# A minibinder against an Oligoflexus monooxygenase family protein

A tyrosine stood out from a helix of the target, with methionines nearby and positively charged side chains on either side. This site belonged to a monooxygenase family protein from Oligoflexus, possibly a single domain of it, and the binder was a helical miniprotein of 89 residues. All structures and outcomes here came from computer prediction, and none was measured in an experiment.

Target sequence: MKETLVQRPDLDKAEHLTLIVGLSCRNLRGFLFMWMNVISFIWATKKAPGCTHILPGVISPFSILLVSYWTSPRDMMRFVKAPAHMRWMQFIYKHPRSLNLFNETYGRPQSANYINSPRGYAGSLKSEQGRDV

Starting binder: DEEEEEEVEKLVDQLINVIKNVIYIFGGDDDDDELAEQLVKAALEGQEDKIKRLKNYPDLKKEFIERLEKLFTENNLPKLLSYVEKIFQ

Computed backbone of the complex, before any changes:
Amino acid sequence: MKETLVQRPDLDKAEHLTLIVGLSCRNLRGFLFMWMNVISFIWATKKAPGCTHILPGVISPFSILLVSYWTSPRDMMRFVKAPAHMRWMQFIYKHPRSLNLFNETYGRPQSANYINSPRGYAGSLKSEQGRDV
Amino acid sequence: DEEEEEEVEKLVDQLINVIKNVIYIFGGDDDDDELAEQLVKAALEGQEDKIKRLKNYPDLKKEFIERLEKLFTENNLPKLLSYVEKIFQ
Repeated sequence: MKETLVQRPDLDKAEHLTLIVGLSCRNLRGFLFMWMNVISFIWATKKAPGCTHILPGVISPFSILLVSYWTSPRDMMRFVKAPAHMRWMQFIYKHPRSLNLFNETYGRPQSANYINSPRGYAGSLKSEQGRDV
Repeated sequence: DEEEEEEVEKLVDQLINVIKNVIYIFGGDDDDDELAEQLVKAALEGQEDKIKRLKNYPDLKKEFIERLEKLFTENNLPKLLSYVEKIFQ
């Protein structure tokens, strides 16, 4: 049986994407890289065309999550291929003992519940915004 | 010796999977071949210790090279084919 490439979802059909990126440190180099760049990670994502919302989070001093919401798969890939993001990925691939990374792309939520001001997916809908509940 | 060879066999699969993931995420666009090329090269550099071990096992080295060339051809990354020979220099 031929080893097949990991099947990629058909991103051209998705109108809304949720991107979850997790970083965790494996050594001091990774720790310094992550914390020296975390503001840049957040700002570049927040300013990227097609990104409507970002939720940064700290799991521990050694691990962070960045959740971002995208209205266009092509705009998300343009950000992923941008020079700043490429420099980050070059570091991570060149120094594999420094960081663990996961990157997962999701569609719309199956269900959602919001109490008071909505965040997450509902916050990503501000360009099509009706009255929020 | 035989235990080491089994470990090296696993390295081929591990190395190919690393490169597949780079290509899956960043490859596939003719106009952006340079981007995928840069990241594949960075990934191979990051795996230098594992790649060096393949030098001692010619059949596994040949398998790795063949799988890389197939992967680059299938994903329309022909510029990386010339780089494959440099990996072991």

The binder's first helix placed V22 and F26 against that tyrosine, target Y93. Its second helix added L39 and A43 there, while D32, E45 and D49 formed salt bridges with target K81, K94 and R97. Each mutant was compared with the parent sequence, meaning the best design up to that point.

## The second helix

Swapped into the parent sequence together, G46→R and D49→T severely impaired predicted binding. G46 had grazed target Y93, K94 and P96, and D49 had paired with R97, but the mutant had no reliable pose. Adding positive charge and removing negative charge beside a basic patch may have been repulsive, though neither replacement was tested alone.

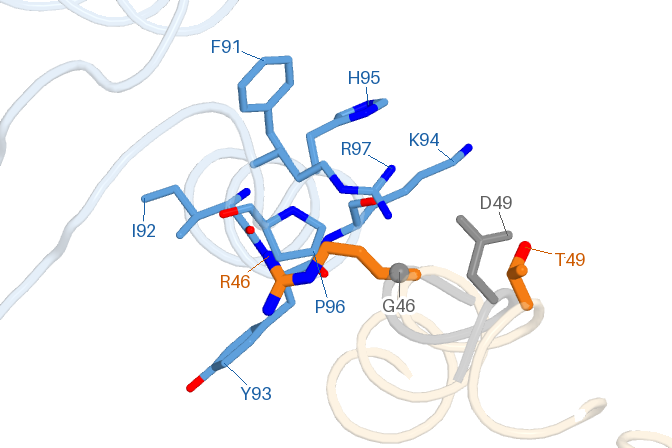
G46→R and D49→T are overlaid on the parent pose near target Y93, K94, P96 and R97, with old side chains gray, new ones orange and target residues blue. Dashes in these pictures mark polar contacts in a single prediction; the description keeps to bonds found in a majority of the models.

With L39→D and E74→L engineered in, the binder was predicted to be a far looser partner. L39 had nestled among target M86, M89, Q90 and Y93, whereas binder E74 had made no lasting contact. The mutant could not be placed with confidence, and a carboxylate in a greasy site was the likelier, though unproven, cause.

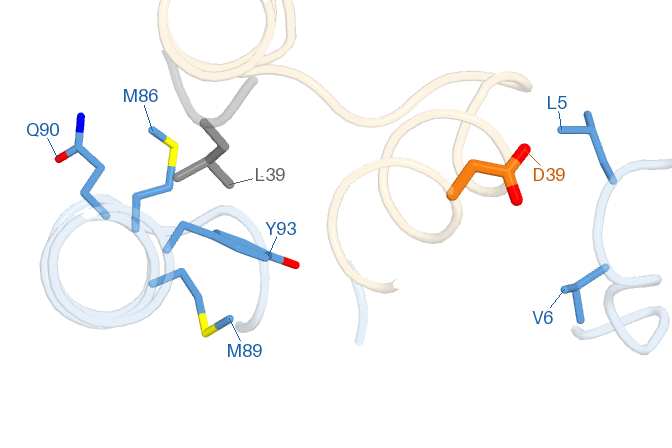
L39→D is overlaid on the parent pose among target M86, M89, Q90 and Y93.

## Position 26 and its surroundings

The computed effect of F26→Y on binding was favorable. Both rings lay against target V80, M89 and Y93, so the contacts did not explain the gain. Tyrosine kept the aromatic surface and added a hydroxyl, which might suit a partly exposed position. This mutant became the parent sequence.

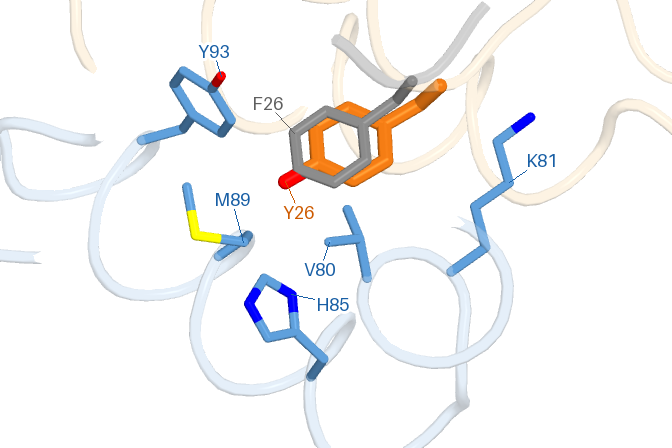
F26→Y is shown with target V80, M89 and Y93.

Introduced into the new parent, D29→S did not appreciably alter modelled binding. Neither side chain at this loop position held on to the target, so its charge seemed dispensable. D29 stayed.

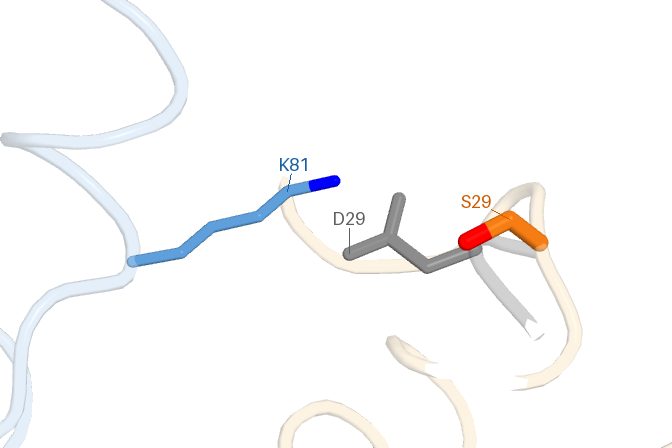
D29→S is shown near target K81.

Carrying D29→W and A43→L, the binder was expected to be a looser partner. D29 had been free of the target while A43 had rested on Y93, and the mutant's pose was uncertain. Leucine may have crowded the tyrosine, but the bulky tryptophan could also have been responsible.

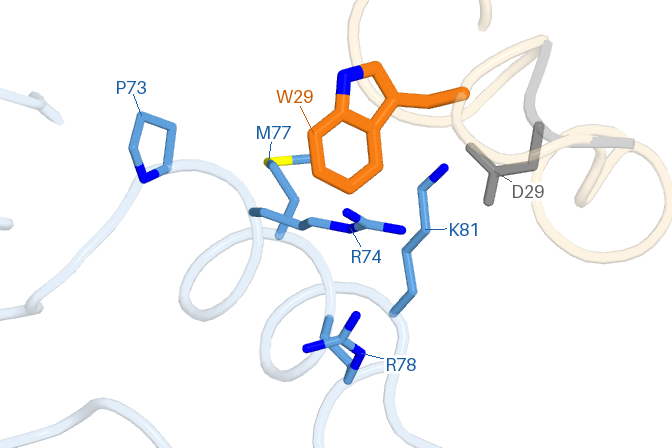
D29→W is shown near target R74, M77, R78 and K81.

The predicted effect of Y26→I with A43→L was strongly detrimental. Both original residues had touched target Y93, and Y26 had also covered V80 and M89. No dependable pose remained. Trading a flat ring for a branched chain while enlarging residue 43 plausibly spoiled the fit, although the two effects could not be separated.

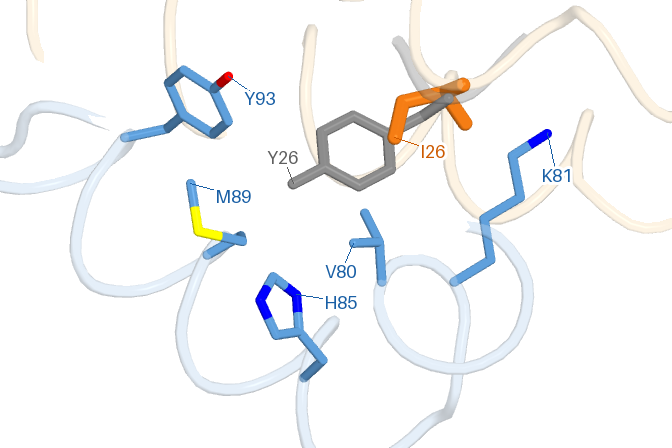
Y26→I is overlaid on the parent pose beside target V80, M89 and Y93.

## The polar rim and the nonpolar patch

Placed in the parent sequence, A42→D left computed binding about the same. Alanine had leaned on target Q90. Aspartate kept that contact, hydrogen-bonded to Q90 and formed a salt bridge with K94. Such bonds must repay the cost of stripping water from a charge, which may explain why they brought no net gain. A42 was retained.

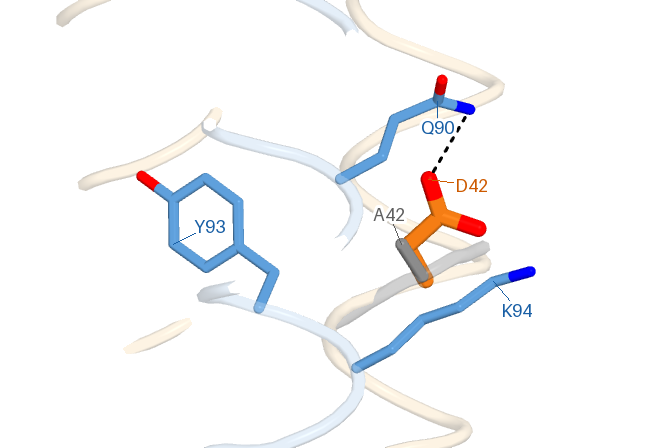
A42→D is shown with target Q90, Y93 and K94.

With G27→A and E45→D, the binder was modelled as an essentially unchanged partner. Residue 27 lost a glancing contact with target K81, the shorter D45 touched K94 without the former salt bridge, and binder Y26 slipped off M89. These interactions appeared to matter little, and neither replacement was kept.

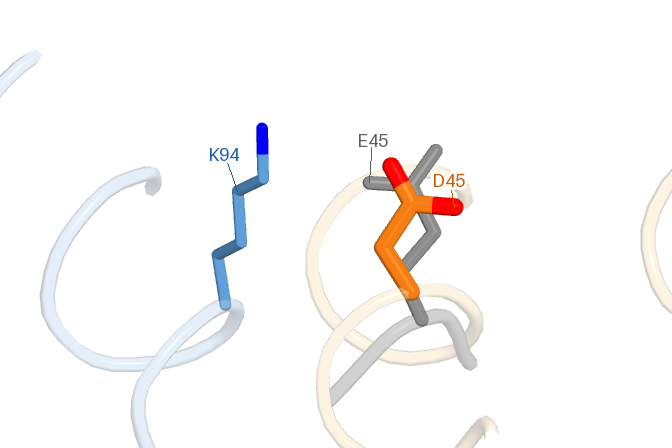
E45→D is shown beside target K94.

The effect of Y26→R on predicted binding was detrimental. The ring had covered target V80, M89 and Y93, but arginine found no stable contact. A flexible, positive side chain was probably a poor match for a nonpolar patch bordered by K81.

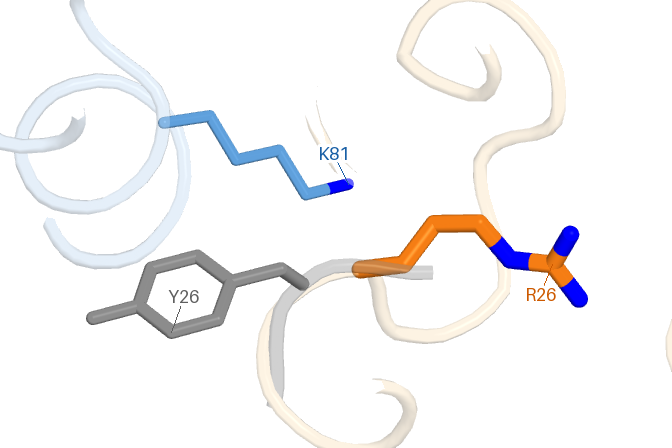
Y26→R is shown near target K81, with the parent binder overlaid on the mutant's pose.

Swapped into the parent sequence, D49→N made little difference to expected binding, and it was not carried forward. The neutral amide gave up the salt bridge to target R97, and binder Y26 again lost M89. Loss of this charge alone therefore seemed insufficient to explain the earlier result for G46→R with D49→T.

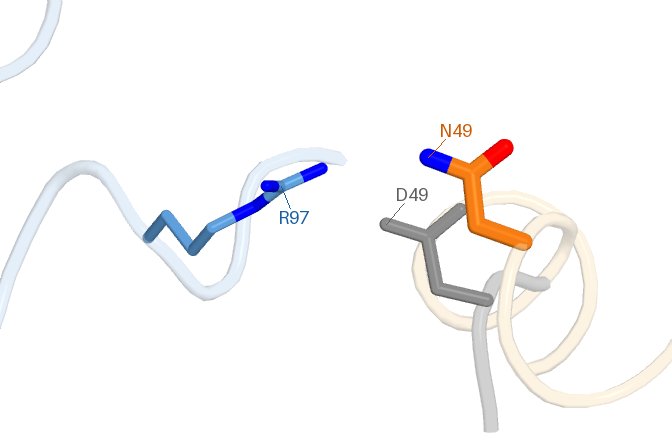
D49→N is shown near target R97.

Given A42→E, the binder was predicted to be a much looser partner. Alanine's contact with target Q90 gave way to a complex with no trustworthy pose. Because aspartate had been tolerated, charge alone was an unlikely cause. Glutamate's extra length may have fitted badly, but no contacts were available to confirm this.

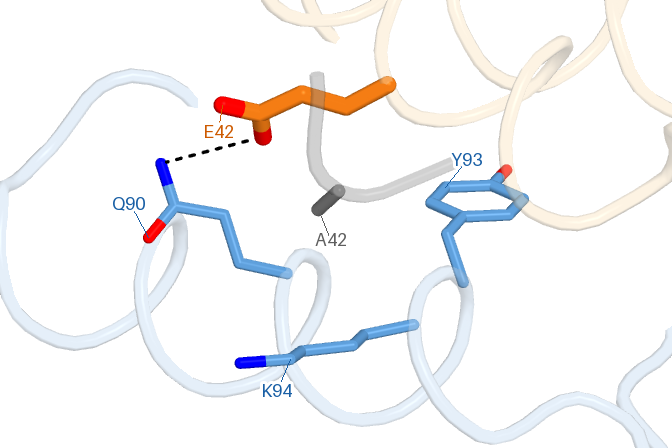
A42→E is shown with target Q90, Y93 and K94.

## Y93 and the target loop beyond it

The computed effect of V22→I with K50→E was strongly favorable. Isoleucine kept valine's contact with target Y93, and binder V18 now reached the ring too. K50 had lacked a steady partner, whereas E50 took over the salt bridge to R97 from D49. Binder Y26 lost its contact with M89. Fuller packing and better charge matching were both plausible contributors, and the pair entered the parent sequence with the credit undivided.

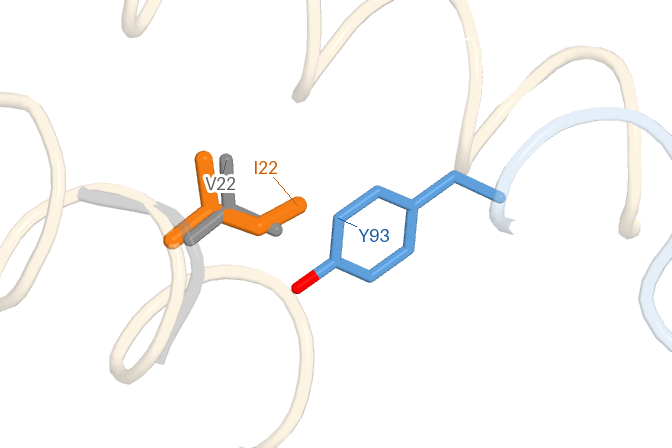
V22→I is shown against target Y93.

Added to that parent, Q47→Y boosted predicted binding. Glutamine had only brushed target P96, while tyrosine settled against it. Aromatic rings often stack well on proline, so this probably extended the interface onto the target's loop. The replacement was kept.

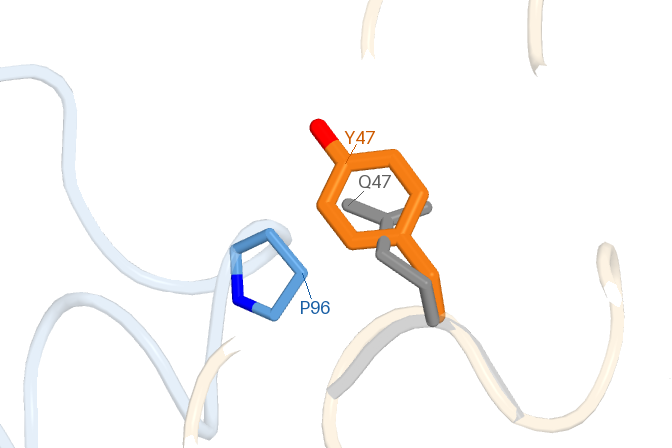
Q47→Y is shown against target P96.

## The centre of the interface and the binder loop

With L39→W engineered in, the binder was expected to be a far looser partner. Leucine had fitted among target M86, M89, Q90 and Y93, but tryptophan yielded no convincing pose. Taken with the aspartate mutant, this suggested a site that needed moderate size as well as nonpolar character.

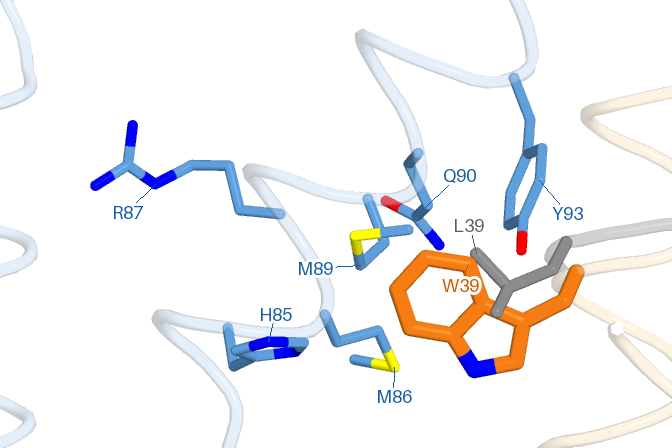
L39→W is shown among target M86, M89, Q90 and Y93.

The modelled effect of G28→E was neutral. Neither residue engaged the target from this loop, so the added charge apparently had nothing to pair with. Binder A43 lost its contact with Y93 at no evident cost, and G28 stayed.

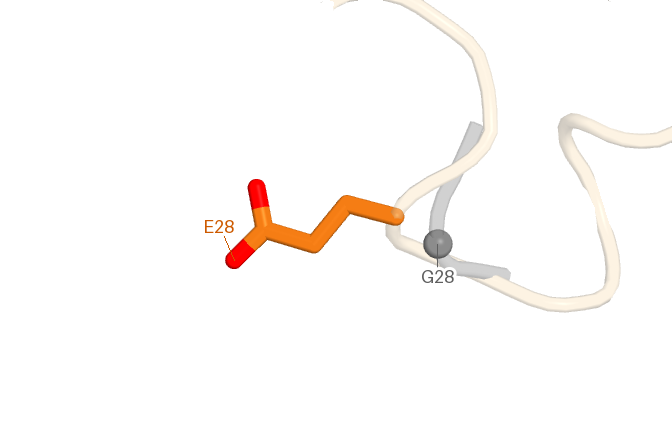
G28→E is shown with no target residue close enough to be drawn.

Swapped in together, I22→M and A43→F sharply impaired computed binding. Both new side chains still touched target Y93, but binder V18 lost that ring and A42 lost a contact it had acquired with K94. The added length and bulk may have pushed the helices away, though neither replacement could be blamed individually.

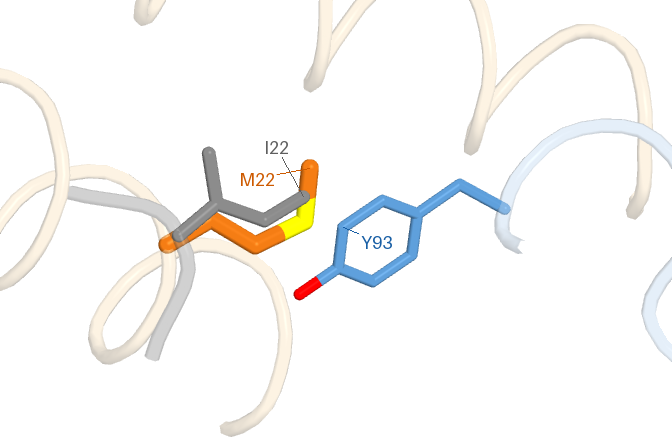
I22→M is shown against target Y93.

Bearing Y26→W and A43→K, the binder was predicted to be a looser partner. Y26 had by then lain on target V80 and M86. Tryptophan kept both, reached M89 and hydrogen-bonded to Y93, while K43 touched Y93 as alanine had and the backbone of binder G46 bonded to R97. Yet V18 again lost Y93 and A42 lost K94. Those shared losses hinted at crowding from residue 43, without clearing the tryptophan.

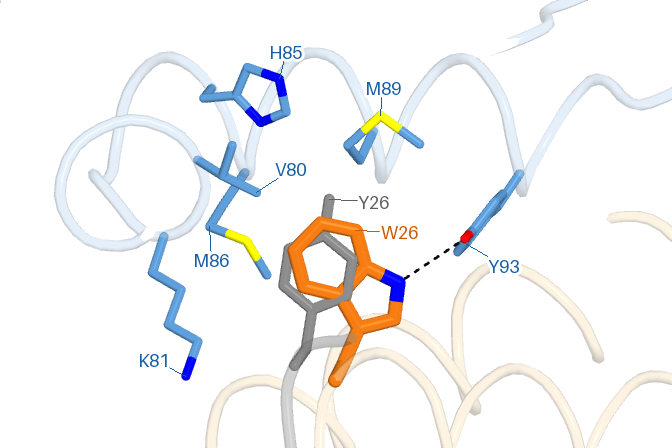
Y26→W is shown with target V80, M86, M89 and Y93.

## What the site asked of a binder

The best design carried V22→I, F26→Y, Q47→Y and K50→E. Its interface was modelled with confidence, and its predicted binding was far better than that of the starting binder.

Final binder: DEEEEEEVEKLVDQLINVIKNIIYIYGGDDDDDELAEQLVKAALEGYEDEIKRLKNYPDLKKEFIERLEKLFTENNLPKLLSYVEKIFQ

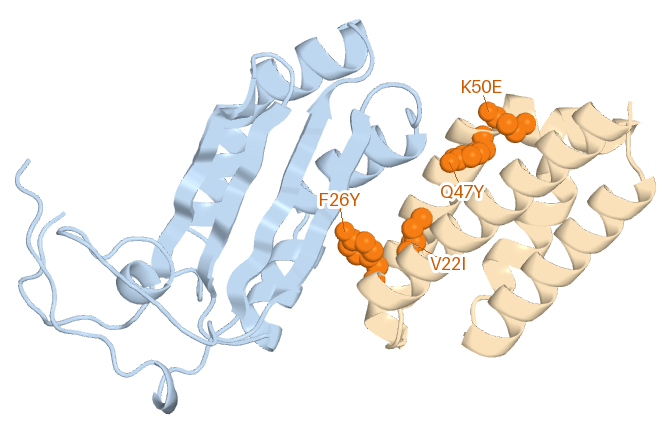
The final complex is shown with the target pale blue, the binder pale orange and the side chains that differ from the start as orange spheres.

The predictions favored a close, nonpolar fit around target Y93, supplied by binder V18, I22, L39 and A43. Medium-sized leucine suited position 39, where it also met M86, M89 and Q90. Small alanine looked safest at 43, since every mutant that enlarged it fared worse, although each carried a second replacement. Tyrosine was preferred at 26, over target V80 and M86, and at 47, against P96.

At the rim, the favored design offered acids to the target's bases: D32 to K81, E45 to K94 and E50 to R97. Individual salt bridges could nevertheless come and go with little predicted effect, and the loop replacements G28→E and D29→S offered nothing. The models argued against arginine at 26, tryptophan at 39 and glutamate at 42. Less directly, they also discouraged charge at 39, bulk at 43 and added positive charge facing K94 and R97.